# Fitting a nanobody to a DNA ligase surface

A lysine on one of the target's helices sets a positive charge beside a patch of methionine, leucine and proline. The target is an ATP-dependent DNA ligase family protein from a Myxococcota bacterium, and the binder is a nanobody. Every structure and binding outcome here comes from computational prediction, not measurement.

Target sequence: MNTPMLLKNFEDTPVRYPLWVERKHDGIRAVVLVDEAGRGTAWSRYGRPLPAAQGIADQVAATMGPGHVVDGELDAGSWGLTQSAIKRKDPAGLVYRPWDALTLSEWTAGLSEAHLMKRRARLDVLRGVPGVEVVDGLLVLNEAALGVCFTDAIERKFEGVVIKDLHAPYVCGVRSGMWQKLKMGRREEW

Starting nanobody: QVQLQESGGGLVQPGGSLRLSCAASGSISNTLMVGWYRQAPGKQREPVAISQSNGRISYAEPVKGRFTISRDNAQNKVYLQMNSLKPEDTAVYYCWLLDLNSDPDSWGQGTQVTVSS

Structure prediction before any mutation:
């Protein structure tokens, strides 16, 4: 089983604007795989089953149909609450927050070369599904706008932001500089 | 592949206004993104204003409050109203479009805007 693409810490590496910027939630990574028969299953970032999320996986499968892989995170209100719910296999209070989607063929090959916004467009059918909250973002067109976006995220009590290059491929298992997290305490680096 | 053609560039004094127009050869109603980039001499092409299909609009900070992007989906046109122009706005302005079927993105040929006294 392939594993999802990973984040890098924000560095003084050149970035290519425009950037897609998402608020960073404090959840646990979860991949929902919908097989060719239309059966949904949920998996950790390490490829372990997540039975607590089976109801979410069923909803994703019913809505998107066969041959899809959805990347996101589970959240029960905090990291600790989420970890506890997963450990107890307790679906109550779990919300799934997807931010990317691949076809099953792309996932099996370990690569999607589709533009980020094309991959994200696959998630639109999940809007309004109970227990699923698609992660939205903002286009940020220059460094000054990124600073405004980050400050707003911090004021709203998020950990920070995730910045994503629009044209970079999704590469399974790779910690890519094309997806970077920017947290409190890194403010001077922009 | 959608074809894009810009118009409305020219020479203008600081503090002046220009309105750029971009005509698309096909529908822009279902595009993922459409907007404007610019490239000043010796610099990289940079985004200026982008309109998303969901109606959300993003501006580069140096133009915010002075530039306004709009679209006419019925006529397949995108506009950039540029007010309070400054010499640093001097650049070639490009219309740009991303839709589900484009690969690569669609670009216009560009129109020159020169802000000089």
């Amino acid at each position: 089983m392939n594993t999802p693409m990973l984040l890098k810490n924000f560095e003084d590496t050149p970035v290519r604007y425009p950037l897609w910027v998402e608020r960073k939630h404090d959840g646990i990574r979860a991949v929902v795989l919908v097989d060719e028969a239309g059966r949904g299953t949920a998996w950790s970032r390490y490829g372990r089953p997540l039975p607590a999320a089976q109801g979410i996986a069923d909803q994703v499968a019913a809505t998107m149909g066969p041959g899809h892989v959805v990347d996101g995170e589970l959240d029960a209100g905090s990291w600790g609450l989420t970890q506890s719910a997963i450990k107890r296999k307790d679906p109550a209070g779990l919300v799934y927050r997807p931010w990317d989607a691949l076809t099953l063929s792309e996932w099996t090959a370990g690569l999607s070369e589709a533009h980020l916004m094309k991959r994200r467009a696959r998630l639109d059918v999940l809007r309004g599904v109970p227990g699923v909250e698609v992660v939205d973002g903002l286009l940020v067109l220059n460094e000054a706008a990124l600073g405004v976006c980050f400050t707003d995220a911090i004021e709203r009590k998020f950990e920070g932001v995730v910045i994503k290059d629009l044209h970079a491929p999704y590469v399974c298992g790779v910690r890519s500089g094309m997806w970077q997290k920017l947290k409190m305490g890194r403010r001077e680096e922009w | 592949q959608v074809q894009l053609q810009e118009s409305g560039g020219g020479l203008v004094q600081p503090g002046g206004s220009l309105r750029l127009s971009c005509a698309a050869s096909g529908s822009i109603s279902n595009t993922l993104m459409v907007g404007w980039y610019r490239q000043a001499p010796g610099k990289q092409r940079e985004p200026v204003a982008i309109s998303q299909s969901n109606g959300r609009i993003s501006y580069a900070e140096p133009v915010k409050g002075r530039f306004t992007i709009s679209r006419d989906n019925a006529q397949n046109k995108v506009y950039l109203q540029m007010n309070s122009l400054k010499p640093e706005d001097t650049a070639v302005y490009y219309c740009w479009l991303l839709d589900l079927n484009s690969d690569p993105d669609s670009w216009g040929q560009g129109t020159q805007v020169t802000v000089s006294s």

Numbering runs sequentially along each chain rather than by an antibody scheme. Every swap is in the binder, and each candidate is built from and compared with the best design so far.

## CDR2 and the Leu139 strand

If we swap serine 58 to tryptophan and serine 102 to phenylalanine, should we expect the binder to improve? Ser58 in CDR2 hydrogen-bonds to the backbone of target Leu139 and rests against Leu139 and Leu141. Ser102 in CDR3 bonds through its backbone to the target's lysine, Lys118. No, expect a steep decline. No reliable bound arrangement emerges, perhaps because large rings crowd spaces suited to serine, though either swap could be responsible.

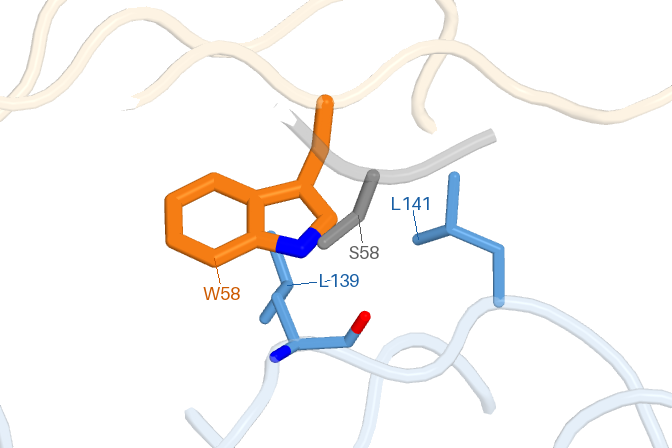
Serine 58 to tryptophan near Leu139 and Leu141, with the old side chain gray, the new one orange and target residues blue. Each close-up shows one of several predicted models, with close polar atoms joined by dashes; a bond that most other predictions lack is treated as absent in the text.

Does binding get worse or better with isoleucine 50 to phenylalanine? This CDR2 residue lies against target Pro18, Leu139 and Leu141. Most likely neither, the prediction says. The ring touches the same residues, while binder Ser58 loses its hold on Leu139 and Glu61 leaves target Ala144. The patch seems to accept another hydrophobic shape, with no net gain.

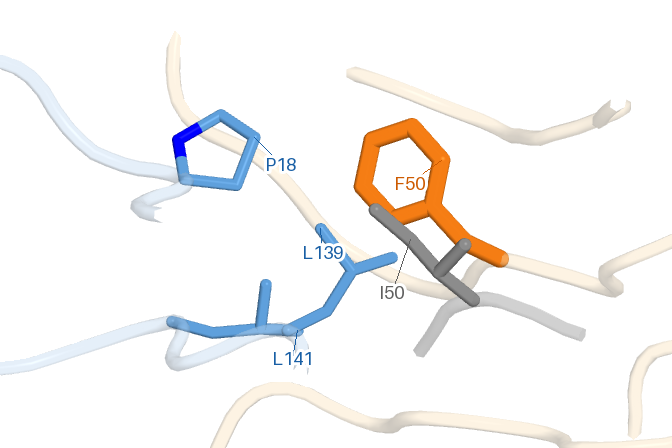
Isoleucine 50 to phenylalanine beside target Pro18, Leu139 and Leu141.

Would isoleucine 50 to lysine, with serine 58 to lysine, help or hurt the interaction? Both original residues sit on target Leu139 and Leu141. Hurt, and badly, in the model. The binder finds no convincing placement, plausibly because burying charges against leucines strips away their water and offers no partner in return.

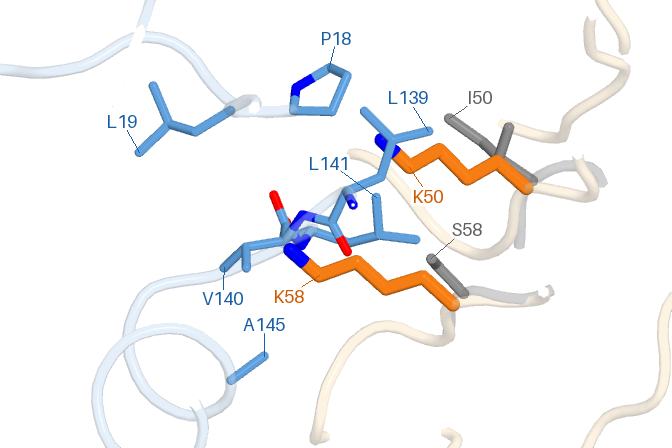
Isoleucine 50 and serine 58 to lysine, laid onto the earlier pose near target Pro18, Leu139 and Leu141.

## CDR3 and Lys118

Would you expect leucine 100 to glutamate and aspartate 105 to phenylalanine to help the binder engage? Leu100 leans on target Lys118, and Asp105 only grazes target His167. No, they are predicted to hinder engagement severely. No dependable complex forms. Glutamate might seem a natural partner for lysine, but lysine's hydrocarbon stem can favor a nonpolar neighbor. The new phenylalanine may also be at fault.

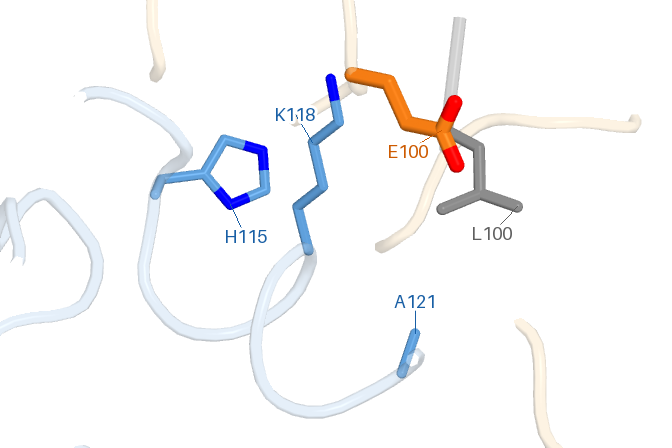
Leucine 100 to glutamate near target His115, Lys118 and Ala121.

Could leucine 100 to glutamate, paired instead with leucine 98 to glycine, strengthen binding? Leu98 rests on target His115, near Leu100's contact with Lys118. No, predicted binding falls sharply, and the placement is again uncertain. Glycine removes a packing side chain and may loosen the loop. Glu100 is common to both declines, which casts suspicion on it without isolating it.

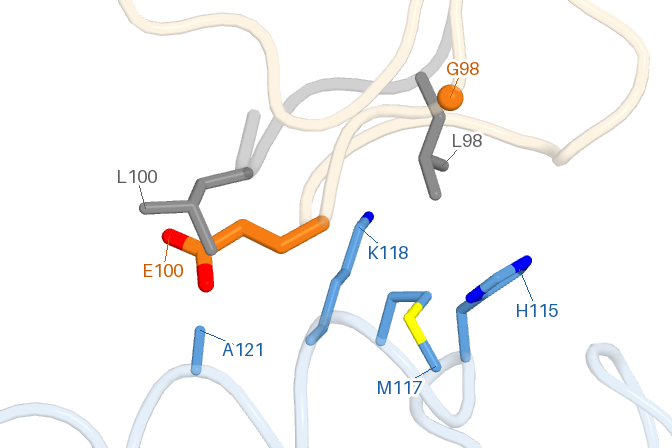
Leucine 100 to glutamate and leucine 98 to glycine, laid onto the earlier pose near target His115, Met117 and Lys118.

Does serine 102 to valine disrupt the association? The serine reaches target Lys118 through its backbone. No, association is predicted to improve, and this becomes the best design so far. Val102 keeps the backbone bond, while binder Asp99 adds its own to Lys118 and Asp103 forms a salt bridge with it. Binder Gln52 slips off Leu139, and Leu100 off Lys118. Valine's branching restricts the backbone, which may settle CDR3 around the lysine.

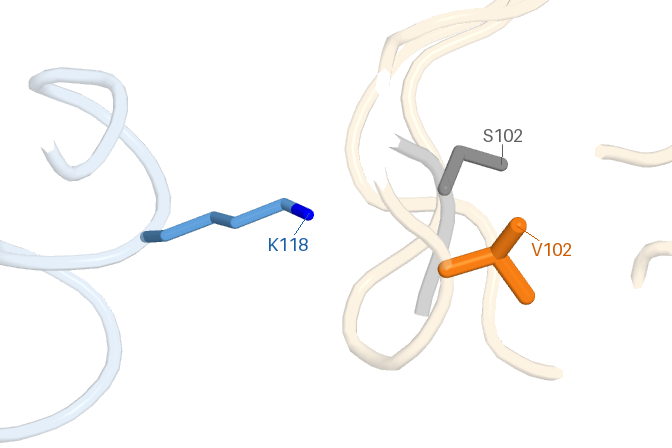
Serine 102 to valine beside target Lys118.

## CDR1 and Met117

If we swap methionine 33 to alanine and return valine 102 to serine, should we expect improvement? Met33 in CDR1 spans target Met117 and Leu139, and Val102 bonds to Lys118. No, expect a large decline. The model cannot settle on a complex. Since the starting design docks with Ser102, alanine is the likelier cause, probably leaving a gap between the helix and the strand.

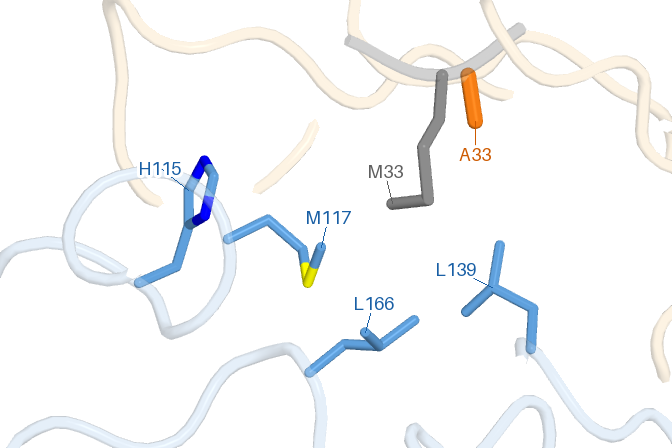
Methionine 33 to alanine near target Met117, Leu139 and Leu166.

Is binding worse or better with asparagine 30 to arginine and methionine 33 to leucine? Asn30 has no steady target contact, while Met33 touches Met117 and Leu139. Better, most likely, by the prediction, so both swaps are carried forward. Leu33 keeps those partners, and Arg30 makes no lasting contact. Leucine may fill the space with less flexibility than methionine, but the contacts do not explain the gain or assign it to either swap.

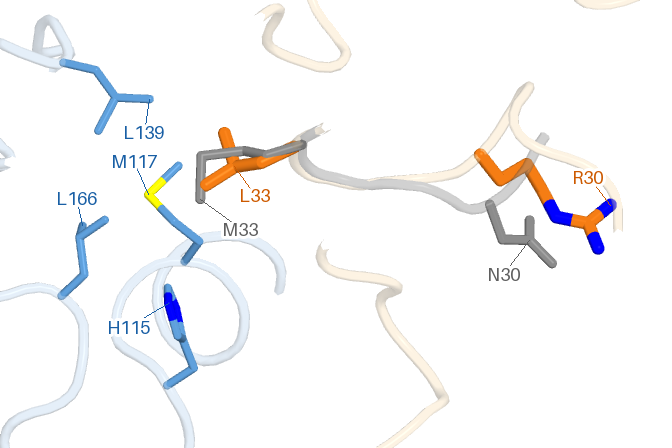
Methionine 33 to leucine and asparagine 30 to arginine, with target Met117, Leu139 and Leu166.

Would valine 34 to alanine help or hurt? This CDR1 valine makes no steady contact with the target. Neither, really: predicted binding is about the same, and the swap is set aside. Alanine stays clear of the target too, so the interface appears indifferent to the lost bulk.

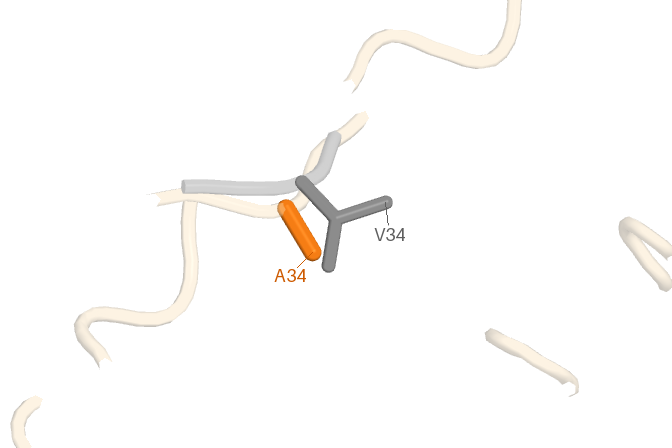
Valine 34 to alanine, with no target residue close enough to draw.

## Charged side chains at the interface

Would you expect arginine 56 to isoleucine to help engagement? Arg56 in CDR2 hydrogen-bonds to the backbone of target Gly137 and lies against Leu138. No, modelled engagement seems unaffected, and arginine stays. Isoleucine merely brushes those residues, suggesting that the arginine's contacts add little. An exposed hydrogen bond often gains little over bonding to water.

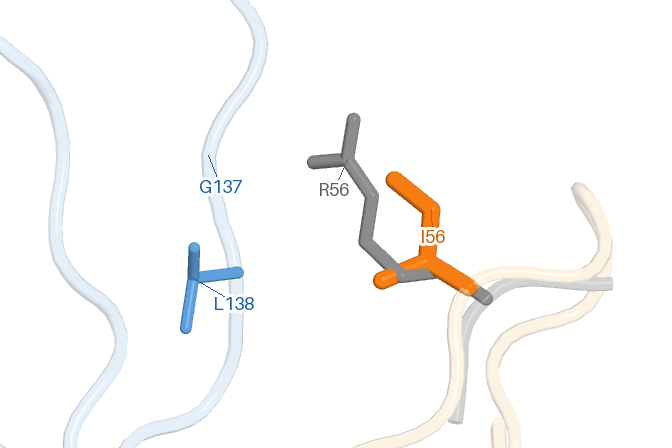
Arginine 56 to isoleucine beside target Gly137 and Leu138.

Could aspartate 103 to arginine boost binding? Asp103 forms the salt bridge with target Lys118. No, it is predicted to reduce binding greatly. Arg103 bonds to the backbone of target Glu113 instead. Binder Arg56 gains a salt bridge with Asp136 and Asp105 a hydrogen bond to His167, while Glu61 leaves Ala144. The additions do not compensate, probably because a like charge now replaces the lysine's acidic partner.

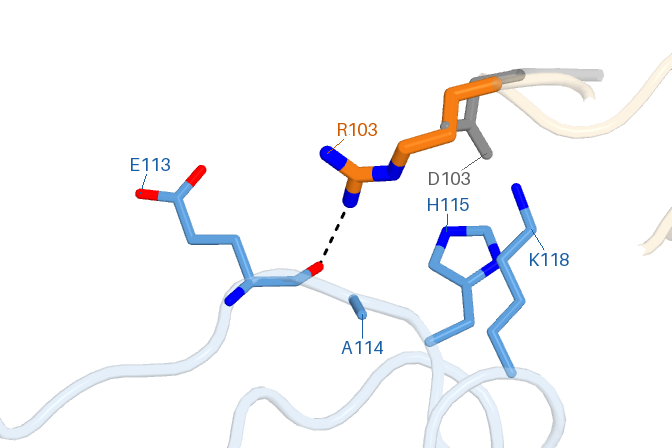
Aspartate 103 to arginine near target Glu113, His115 and Lys118.

## The nonpolar face from Pro18 to Met117

Do leucine 33 to glutamate and tyrosine 59 to leucine disrupt the association? Leu33 sits on target Met117 and Leu139, while Tyr59 in CDR2 just skims Leu141. Yes, predicted association is severely disrupted. No trustworthy pose remains. A carboxylate among hydrophobic side chains is the natural suspect, although losing the tyrosine may contribute.

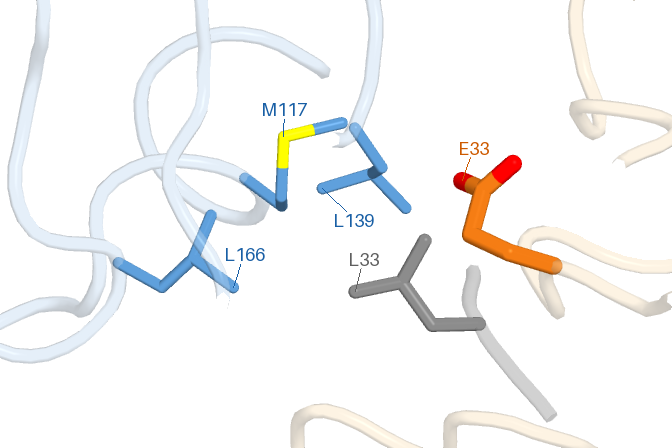
Leucine 33 to glutamate near target Met117, Leu139 and Leu166.

If we introduce isoleucine 50 to tryptophan and aspartate 99 to tryptophan, should the binder improve? Ile50 covers target Pro18, Leu139 and Leu141, and the backbone of Asp99 bonds to Lys118. No, expect a major decline. The binder has no clear docking position. Tryptophan may exceed the room that accommodates phenylalanine at 50, or it may distort CDR3 at 99.

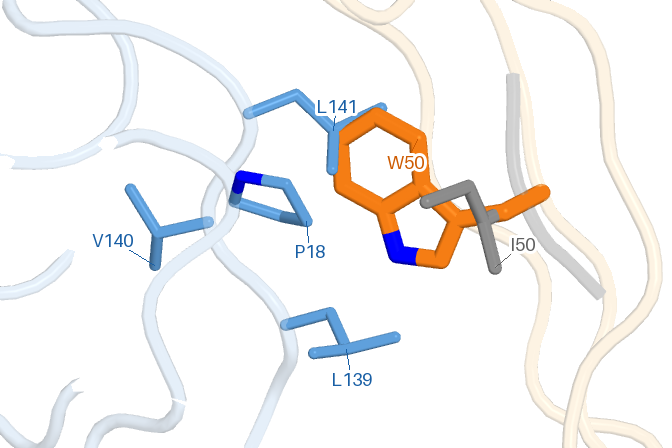
Isoleucine 50 to tryptophan, laid onto the earlier pose near target Pro18, Leu139 and Leu141.

Does binding get worse or better with leucine 32 to phenylalanine and leucine 98 to asparagine? Leu32 contacts target Met117 and Lys118, and Leu98 contacts His115 and Met117. Much worse, the model suggests. It offers no credible complex. Both leucines around Met117 change at once, so added bulk, added polarity or both could spoil the fit.

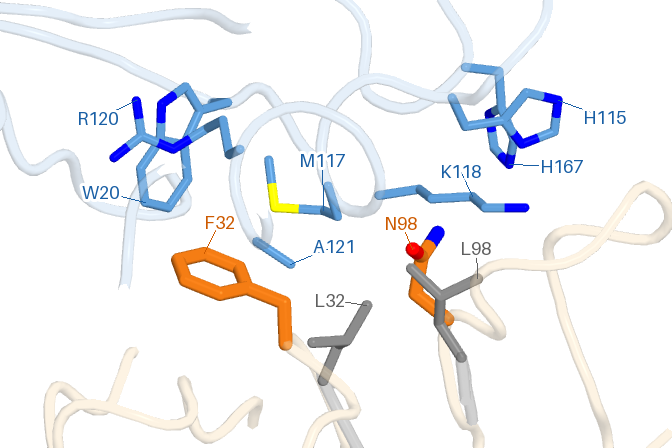
Leucine 32 to phenylalanine and leucine 98 to asparagine around target His115, Met117 and Lys118.

## Across the three loops

Would threonine 31 to valine, together with valine 34 to alanine, help or hurt? Neither CDR1 residue touches the target steadily. Help, according to the prediction, and this candidate becomes the best design so far. Both new side chains remain out of contact, but binder Arg30 now forms a salt bridge with target Asp124. Because Ala34 alone changes little, Val31 seems to matter, by itself or with Ala34, perhaps by reshaping the loop to aim the arginine.

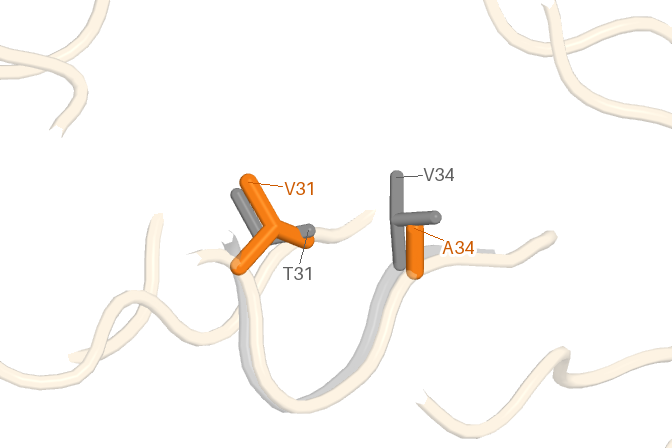
Threonine 31 to valine and valine 34 to alanine, with no target residue near enough to show.

Would you expect leucine 33 to alanine and aspartate 105 to isoleucine to aid engagement? Leu33 bridges target Met117 and Leu139, while Asp105 hardly reaches His167. No, they should hinder it greatly, by the prediction. The binding position becomes uncertain. This fits the earlier inference that alanine is too small at 33, though both hydrophobic replacements for Asp105 also appear in poor candidates.

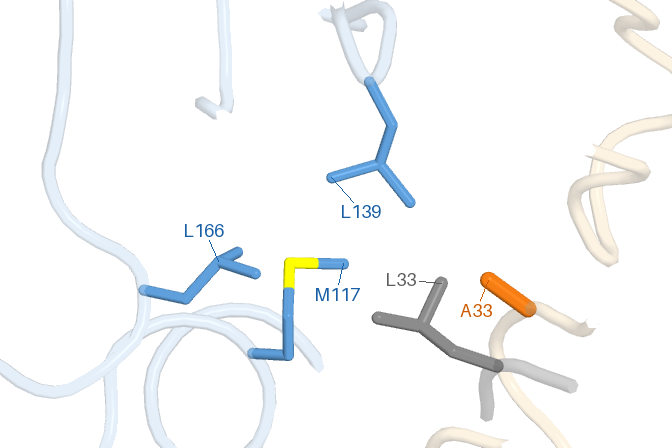
Leucine 33 to alanine near target Met117, Leu139 and Leu166.

Could serine 58 to alanine and valine 102 to isoleucine strengthen binding? Ser58 bonds to the backbone of target Leu139 and touches Leu139 and Leu141, and Val102 bonds to Lys118. No, predicted binding declines. Ala58 keeps the packing but loses the hydrogen bond, Ile102 keeps its backbone bond, and binder Gln52 regains contact with Leu139. The missing hydroxyl may matter, yet the Phe50 candidate loses that bond without a net cost, so Ile102 could also be responsible.

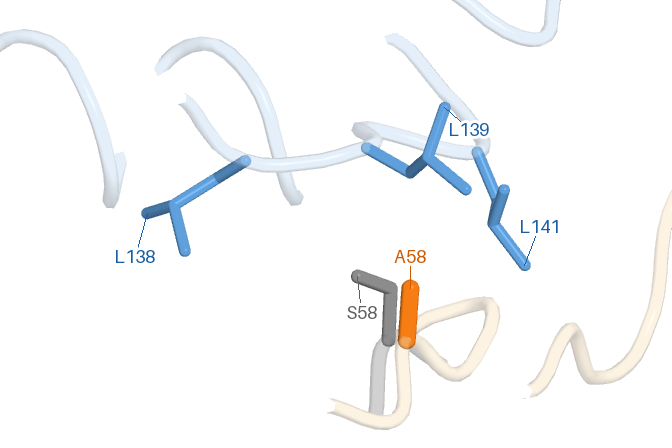
Serine 58 to alanine beside target Leu138, Leu139 and Leu141.

## What this target wants

The best design overall carries asparagine 30 to arginine, threonine 31 to valine, methionine 33 to leucine, valine 34 to alanine and serine 102 to valine. It is predicted to bind far better than the start, with a confidently modelled interface.

Final nanobody: QVQLQESGGGLVQPGGSLRLSCAASGSISRVLLAGWYRQAPGKQREPVAISQSNGRISYAEPVKGRFTISRDNAQNKVYLQMNSLKPEDTAVYYCWLLDLNVDPDSWGQGTQVTVSS

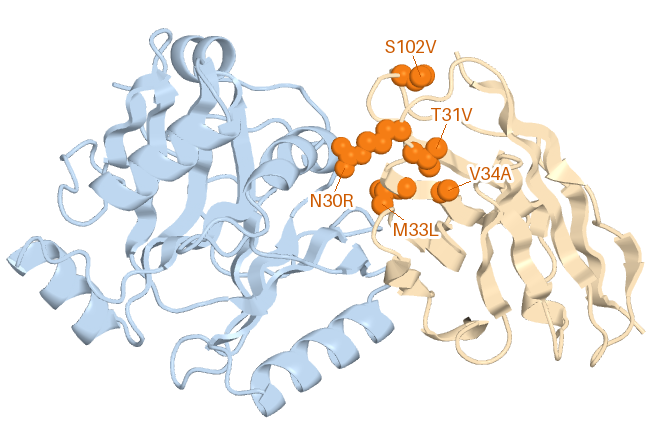
The final complex, with the target pale blue, the binder pale orange and side chains that differ from the start as orange spheres.

The predictions favor medium-sized hydrophobic side chains over the nonpolar face. Binder leucines 32, 33 and 98 gather around target Met117, and isoleucine or phenylalanine at 50 covers Pro18, Leu139 and Leu141. Framework Tyr37 and Pro47 extend that cover at Pro18. Small, polar Ser58 joins Gln52 in bonding to the backbone of target Leu139, while position 56 is more forgiving.

At target Lys118, the predictions favor backbone bonds from binder residues 99, 100 and 102, with leucine at 100, valine at 102 and an acid at 103. In CDR1, they favor Arg30 facing target Asp124, apparently supported by Val31 with Ala34.

The clearest thing to avoid is a positive charge at 103. The predictions also disfavor alanine at 33 and, on evidence from paired swaps only, charges on the hydrophobic patch, tryptophans at close contacts and the loss of the CDR3 leucines.